Mutating a nanobody against a YafQ family toxin

Target, a type II toxin-antitoxin system YafQ family toxin from Desulfovibrionaceae: MRFQFTRRFEQSFKKAHKRGKDIGKLEHIMDCIIQGQPLPPRCRDHLLEGNFKGVRECHVEPDWLLLYFQDADRIVFVDTGTHADLFR

Starting nanobody: QVKLEESGGGLVQAGGSLRLSCAASERLDDDAYMAWFRQAPGAEREFVAVIKWGGFISYYADSVKGRFTISRDNAKVTVYLQMNNLKREDTAVYFCAVIVGPTTSTRASEYDYWGQGTQVTVSS

The two are predicted to dock like this:
């Protein structure tokens, strides 16, 4: 599967690292998505509502989310952070 | 056309370290990705690691996670692969490659430009 990291995702990834988050948890979930493996049930992976056509949200931790887009051709890692960071 | 020149390969004992370098002949687009692949005798090219040129995020094959680190120096248009705790299974020709974004891949067939490769040999 082809995949991509947006500039916003990279900035938010760096912020999560600076906050002392366990980046290994995020990387594991990203590996599952890239390889097409099922996500752990605790991640509660789901499509976002409204104008976020194709954007999915999953939980790295209860208040640490990964936003990604996926279609037949590619995966786009869009953003990551707390609910407050992503949805103010 | 981008030309890639790898260096830093050699002979090393198991458990040792090597650092590979790959210099590109011209500036890369921020959306481009630089990657390392390797090819053991009789095998196909295997993905090792990739980094986005215009950023710092990277992705690694499971077999090298925790032992290898990809990094870059934008001013020198150069990518590096720091290889620690080397194992006999790491013996291969290591190739640098570039994919012209915005997407990347772990499949060698999707990459646009390739270096000539540098040999890494890990002895017991």

The site combines the target's N-terminal residues Met1 to Phe5 with helical residues, including Phe9, Glu10, Phe13, Lys14, Asp31 and Ile34. The nanobody's CDR3 lies along the N-terminal stretch, while CDR2 reaches the helices. Residues are numbered sequentially along each chain, not by an antibody scheme.

All structures and changes in binding described here are computed, and none comes from an experiment. Each mutant is built on, and compared with, the best design so far, called the incumbent.

1. What does p.Ile57Phe do in CDR2? The calculation disfavors it. Ile57 sits against the target's Phe5, Phe9, Glu10 and Phe13, and the ring keeps these partners while adding Met30. Elsewhere, though, the binder's Lys52 loses its hydrogen bond to the target's Phe5 backbone, Tyr59 leaves target Phe3, and Lys65 loses its salt bridge with target Asp31. The bulkier side chain may fit only by displacing its neighbors.

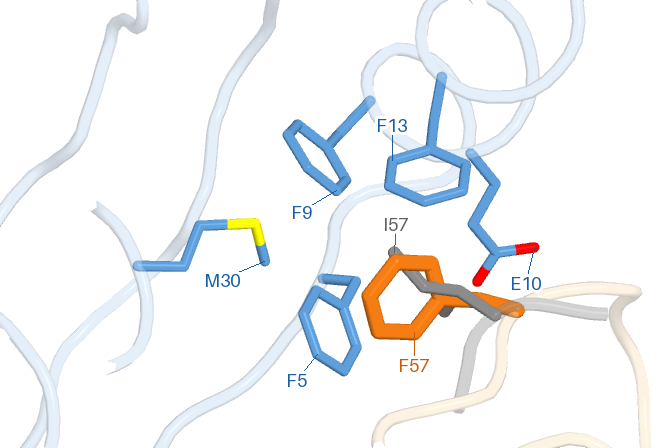
p.Ile57Phe, with the old side chain in gray, the new one in orange, and target Phe5, Phe9, Glu10, Phe13 and Met30 in blue. Each close-up shows one of several predicted models, with close polar atoms joined by dashes; the description keeps to bonds found in a majority of the models.

2. How does p.Tyr59Lys, also in CDR2, fare? It is strongly disfavored by the calculation. Tyr59 rests on the target's Phe3, Asp31 and Ile34, whereas the mutant cannot be placed reliably. Lysine could in principle pair with Asp31, but a flexible, charged chain is probably a poor substitute for a ring covering hydrophobic surface.

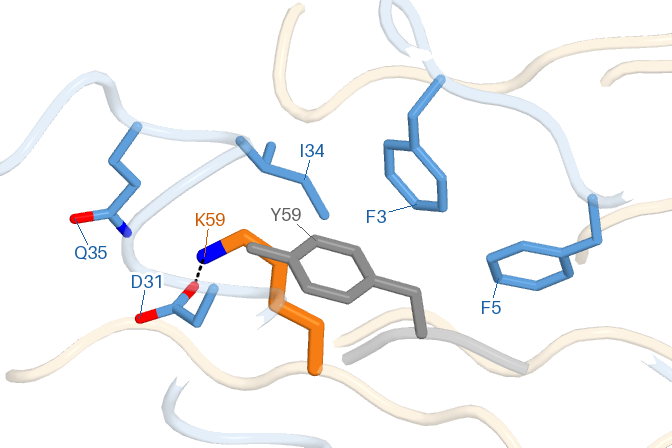
p.Tyr59Lys beside target Phe3, Phe5, Asp31, Ile34 and Gln35.

3. What follows from p.Thr106Val in CDR3? The calculation favors this mutant, which becomes the incumbent. Thr106 only grazes the target's Phe3, while valine packs against it. The two side chains have nearly the same shape, so the gain likely comes from replacing a hydroxyl with a methyl next to an aromatic ring.

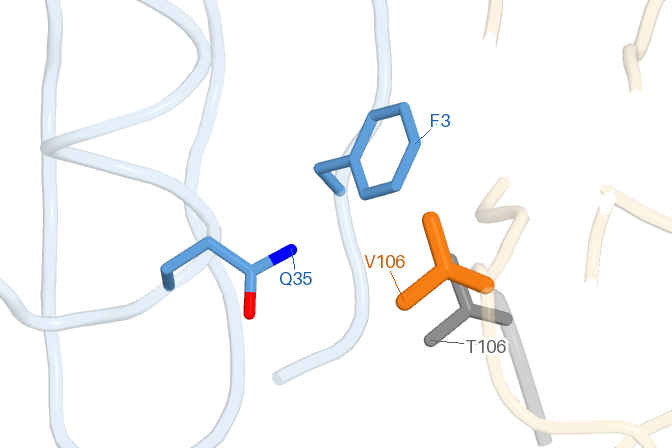
p.Thr106Val with target Phe3 and Gln35.

4. Does p.Ser105Thr, one position earlier, matter? The calculation is essentially indifferent, and Ser105 stays. Serine brushes the target's Met1, Arg2 and Phe3, and threonine just Met1 and Phe3. The added methyl seems to find nothing substantial to rest on.

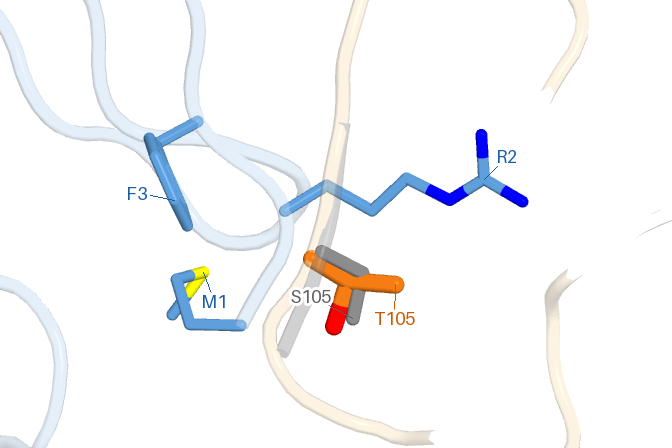
p.Ser105Thr near target Met1, Arg2 and Phe3.

5. What happens when p.Ile57Leu and p.Ser105Pro come together? The pair is heavily disfavored by the calculation. No dependable binding arrangement emerges, so new contacts cannot be read. Leucine moves the branch point of a side chain nestled among the target's phenylalanines, and proline constrains the CDR3 backbone. This mutant alone cannot apportion the blame.

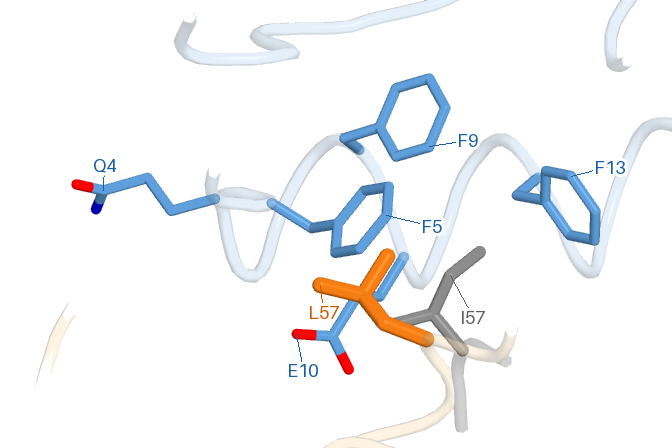
p.Ile57Leu, laid onto the incumbent's pose, with target Gln4, Phe5, Phe9, Glu10 and Phe13.

6. What about p.Arg107Lys in CDR3? It is neither favored nor disfavored, and is not kept. Arginine skims the target's Met1 and Arg2, and lysine skims Met1 alone. The positive charge is preserved, and little appears to depend on which group carries it.

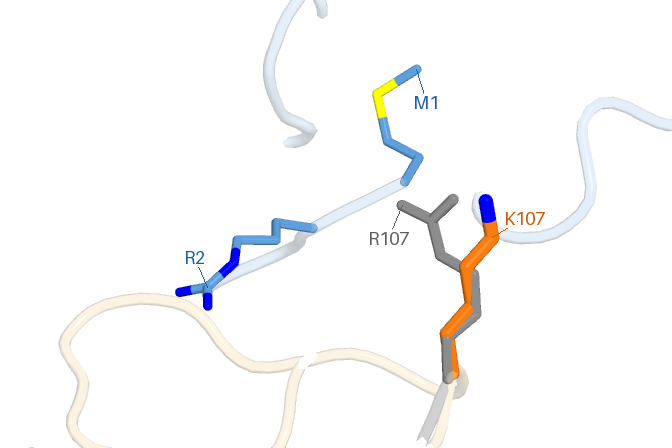
p.Arg107Lys next to target Met1 and Arg2.

7. How is p.Ile57His received? This mutant is disfavored by the calculation. Histidine keeps the target's Phe5 and Phe13 but trades Phe9 and Glu10 for Glu27 and Met30. The binder's Tyr33 gains a hydrogen bond to the target's Phe5 backbone, while Thr103 comes away from target Gln4 and Arg74. Together with the phenylalanine result, this suggests that the largely hydrophobic patch suits a compact aliphatic side chain better than a flat ring.

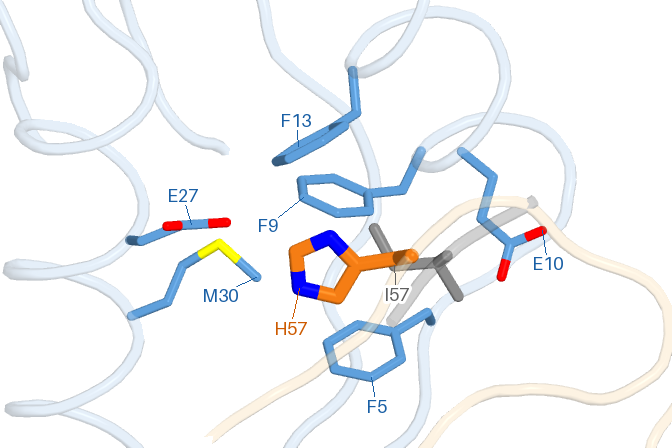
p.Ile57His among target Phe5, Phe9, Glu10, Phe13, Glu27 and Met30.

8. What is the effect of p.Thr104Asn in CDR3? The calculation disfavors it by a wide margin. Thr104 packs against the target's Phe3 and pairs with it through a backbone-to-backbone hydrogen bond, but the mutant's placement is uncertain. Asparagine has the same backbone atoms, so the side chain is the likely cause. Threonine's branching promotes an extended backbone, and its methyl offers a nonpolar surface.

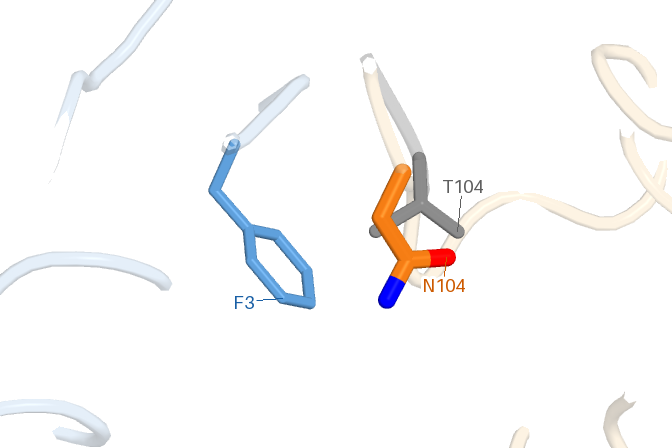
p.Thr104Asn against target Phe3.

9. What does p.Ser105Pro do by itself? It is sharply disfavored by the calculation. Serine's light contacts with the target's Met1, Arg2 and Phe3 give way to a complex that cannot be modelled with confidence. Since threonine is tolerated, the trouble probably lies in proline's restricted backbone and missing amide hydrogen, right beside the pairing at Thr104. This mutation could account for mutant 5, leaving the effect of Leu57 unknown.

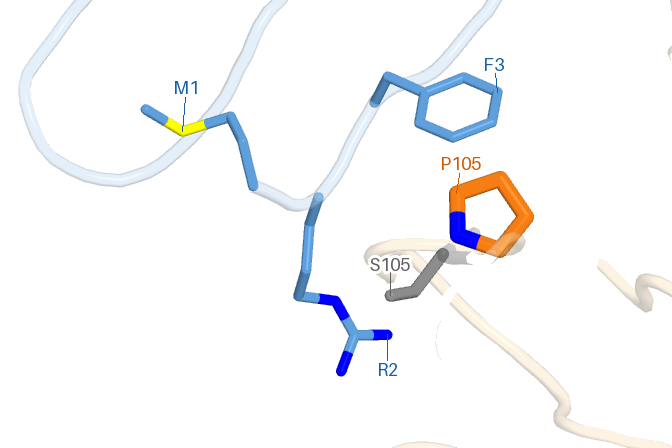
p.Ser105Pro, laid onto the incumbent's pose, with target Met1, Arg2 and Phe3.

10. Where do p.Tyr33Pro in CDR1 and p.Thr104Glu in CDR3 lead? The calculation strongly disfavors the combination. In the incumbent, Tyr33 leans on the target's Phe5 and Thr104 on its Phe3, while the mutant finds no convincing position. Proline removes an aromatic ring, and glutamate puts a charge where a small branched residue was. Either could be responsible, although the asparagine result already marks position 104 as sensitive.

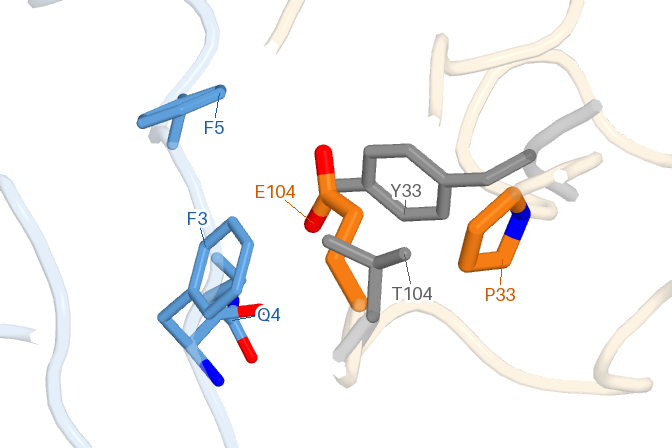
p.Thr104Glu and p.Tyr33Pro with target Phe3, Gln4 and Phe5.

11. How does the CDR3 mutation p.Thr103Tyr compare? It comes out about level in the calculation, so Thr103 remains. Tyrosine retains packing with the target's Arg2, Phe3, Gln4 and Arg74, adds Val76, and shifts its hydrogen bond from Arg2 to Arg74. The binder's Tyr33 gains a hydrogen bond to the target's Phe5 backbone, and Phe56 gains packing on target Phe13. However, Phe56 loses its backbone hydrogen bond to target Glu10, and Glu110 its salt bridge to target Arg2. Gains and losses plausibly cancel.

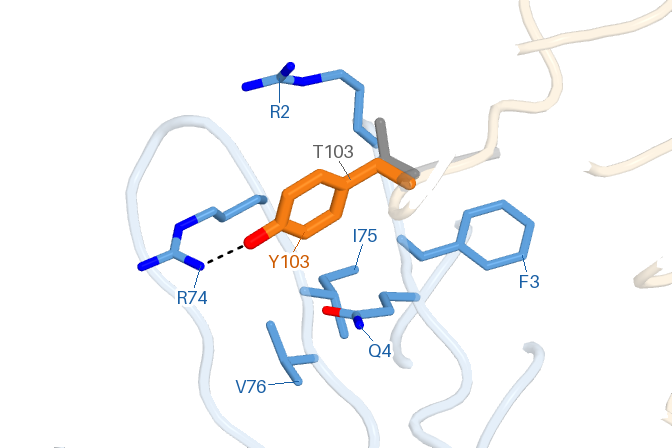
p.Thr103Tyr with target Arg2, Phe3, Gln4, Arg74, Ile75 and Val76.

12. What comes of p.Ala32Asp in CDR1 with p.Lys52Pro in CDR2? The pair is favored by the calculation, and both mutations enter the new incumbent. Position 32 has no lasting target contact before or after. Lys52 gives up a salt bridge with the target's Glu10, which proline scarcely reaches, and Tyr33 leaves target Phe5. In exchange, the binder's Phe56 packs against Glu10, Ile99 packs against target Arg2, and the Val100 backbone hydrogen-bonds to that arginine. The loops may be settling differently, but neither mutation can be credited separately.

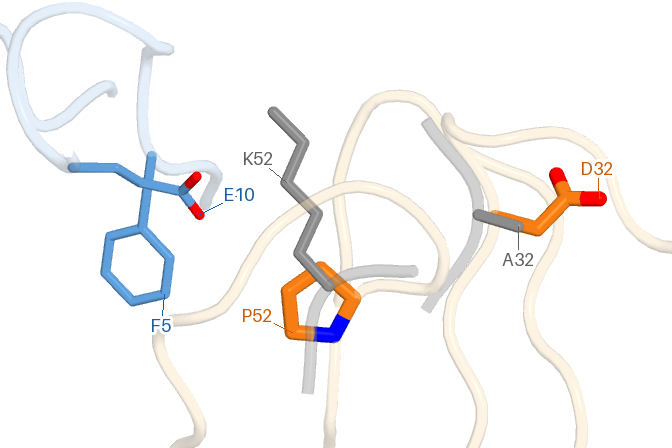
p.Lys52Pro and p.Ala32Asp with target Phe5 and Glu10.

13. How does p.Arg107Lys behave in this new background? The calculation again shows no real preference, and arginine stays. Either side chain makes only glancing contact with the target's Met1, as befits a position at the rim.

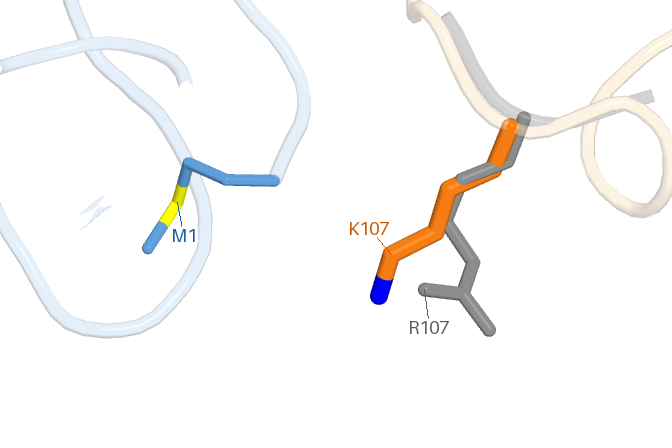
p.Arg107Lys near target Met1.

14. What does p.Val106Leu change? The calculation rates it about even, and valine is retained. Leucine still packs against the target's Phe3 and extends to its Ile34, but the binder's Glu110 stops packing on target Arg2. Nonpolar character seems to matter more here than extra length.

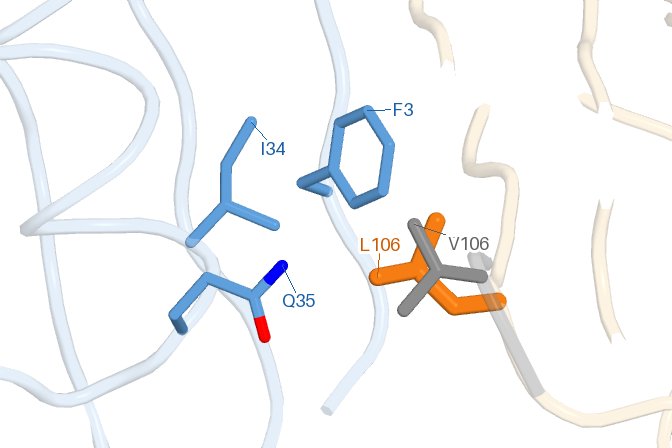
p.Val106Leu with target Phe3, Ile34 and Gln35.

15. What results from p.Met34Ile in CDR1 plus p.Pro102Ser in CDR3? The calculation disfavors this mutant. The binder's position 34 makes no persistent target contact as either residue, and position 102 only brushes target Gln4. Yet Val100 and Thr103 lose their backbone hydrogen bonds to the target's Arg2, and Thr103 leaves its Phe3, although Tyr33 gains a hydrogen bond to the target's Phe5 backbone. An indirect effect on loop shape is plausible, from either mutation.

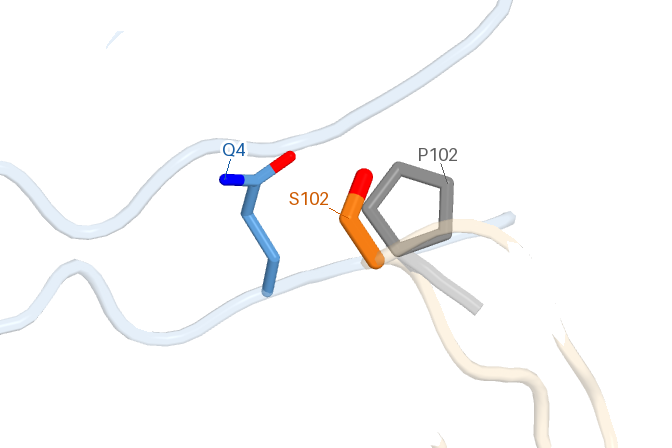
p.Pro102Ser beside target Gln4.

16. How do p.Phe56Asn in CDR2 and p.Glu110Asp in CDR3 fare together? They are heavily disfavored by the calculation. Phe56 packs on the target's Glu10 and Lys14 and makes a backbone hydrogen bond to Glu10, while asparagine keeps only the Lys14 contact. Glu110 packs and forms a salt bridge with the target's Arg2, which the shorter aspartate hardly reaches. Both loops lose contacts, and their shares of the penalty cannot be separated.

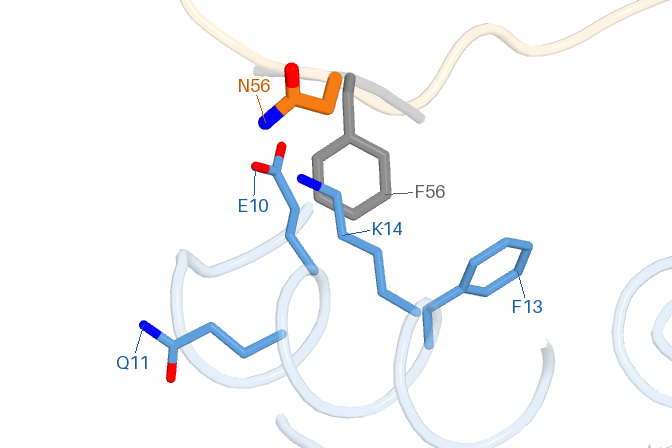
p.Phe56Asn with target Glu10, Gln11, Phe13 and Lys14.

17. And p.Pro102Ser combined with p.Arg107Lys? The mutant is disfavored by the calculation. The slight contacts of these positions, with target Gln4 and Met1 respectively, are unchanged. As in mutant 15, Val100 and Thr103 lose their backbone hydrogen bonds to target Arg2, and Thr103 its packing on target Phe3. Because Lys107 alone is neutral, the serine is the likely culprit. Proline may hold CDR3 in the shape those contacts require.

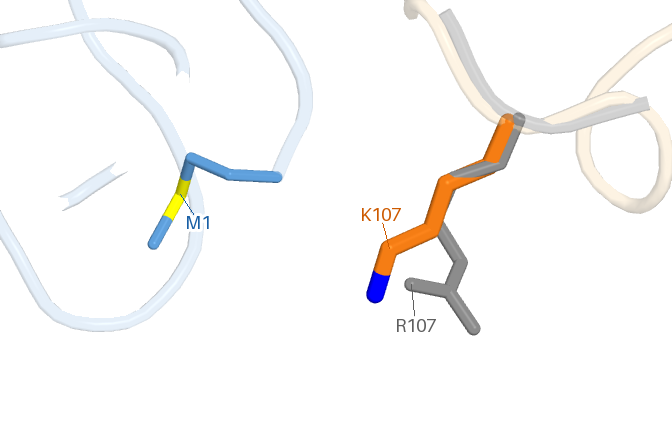
p.Arg107Lys with target Met1.

The best design overall is mutant 12, carrying p.Ala32Asp, p.Lys52Pro and p.Thr106Val: QVKLEESGGGLVQAGGSLRLSCAASERLDDDDYMAWFRQAPGAEREFVAVIPWGGFISYYADSVKGRFTISRDNAKVTVYLQMNNLKREDTAVYFCAVIVGPTTSVRASEYDYWGQGTQVTVSS

It is strongly favored over the starting nanobody by the calculation, though its predicted interface carries only moderate confidence.

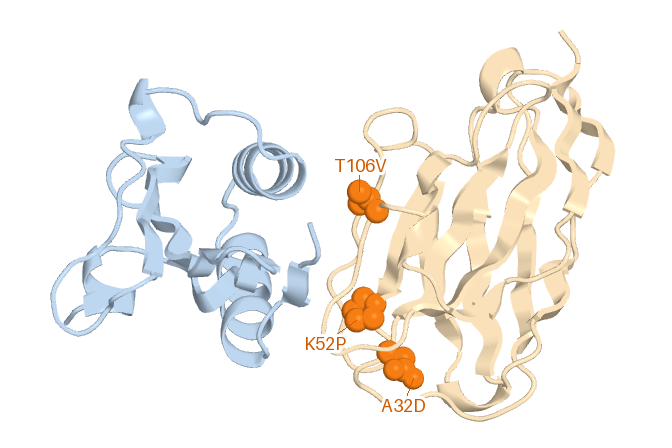
The final complex, with the target in pale blue, the binder in pale orange, and side chains that differ from the start as orange spheres.

For this target, the predictions favor a CDR3 that holds Arg2 and Phe3. The binder's Ile99, Val100, Thr103 and Glu110 surround the arginine with packing, hydrogen bonds and a salt bridge. Small, branched Thr104 pairs with the Phe3 backbone, and a nonpolar valine or leucine at 106 meets the ring. Pro102 appears to shape the loop, while Thr105, Lys107 and Tyr103 are tolerated without gain.

In CDR2, they favor branched, aliphatic Ile57 against the target's Phe5, Phe9 and Phe13, and aromatic Tyr59 over its Phe3, Asp31 and Ile34. Asp32 and Pro52 are supported only as a pair. The predictions argue against phenylalanine or histidine at 57, lysine at 59, serine at 102, asparagine at 104, proline at 105, and shortening Phe56 and Glu110 together.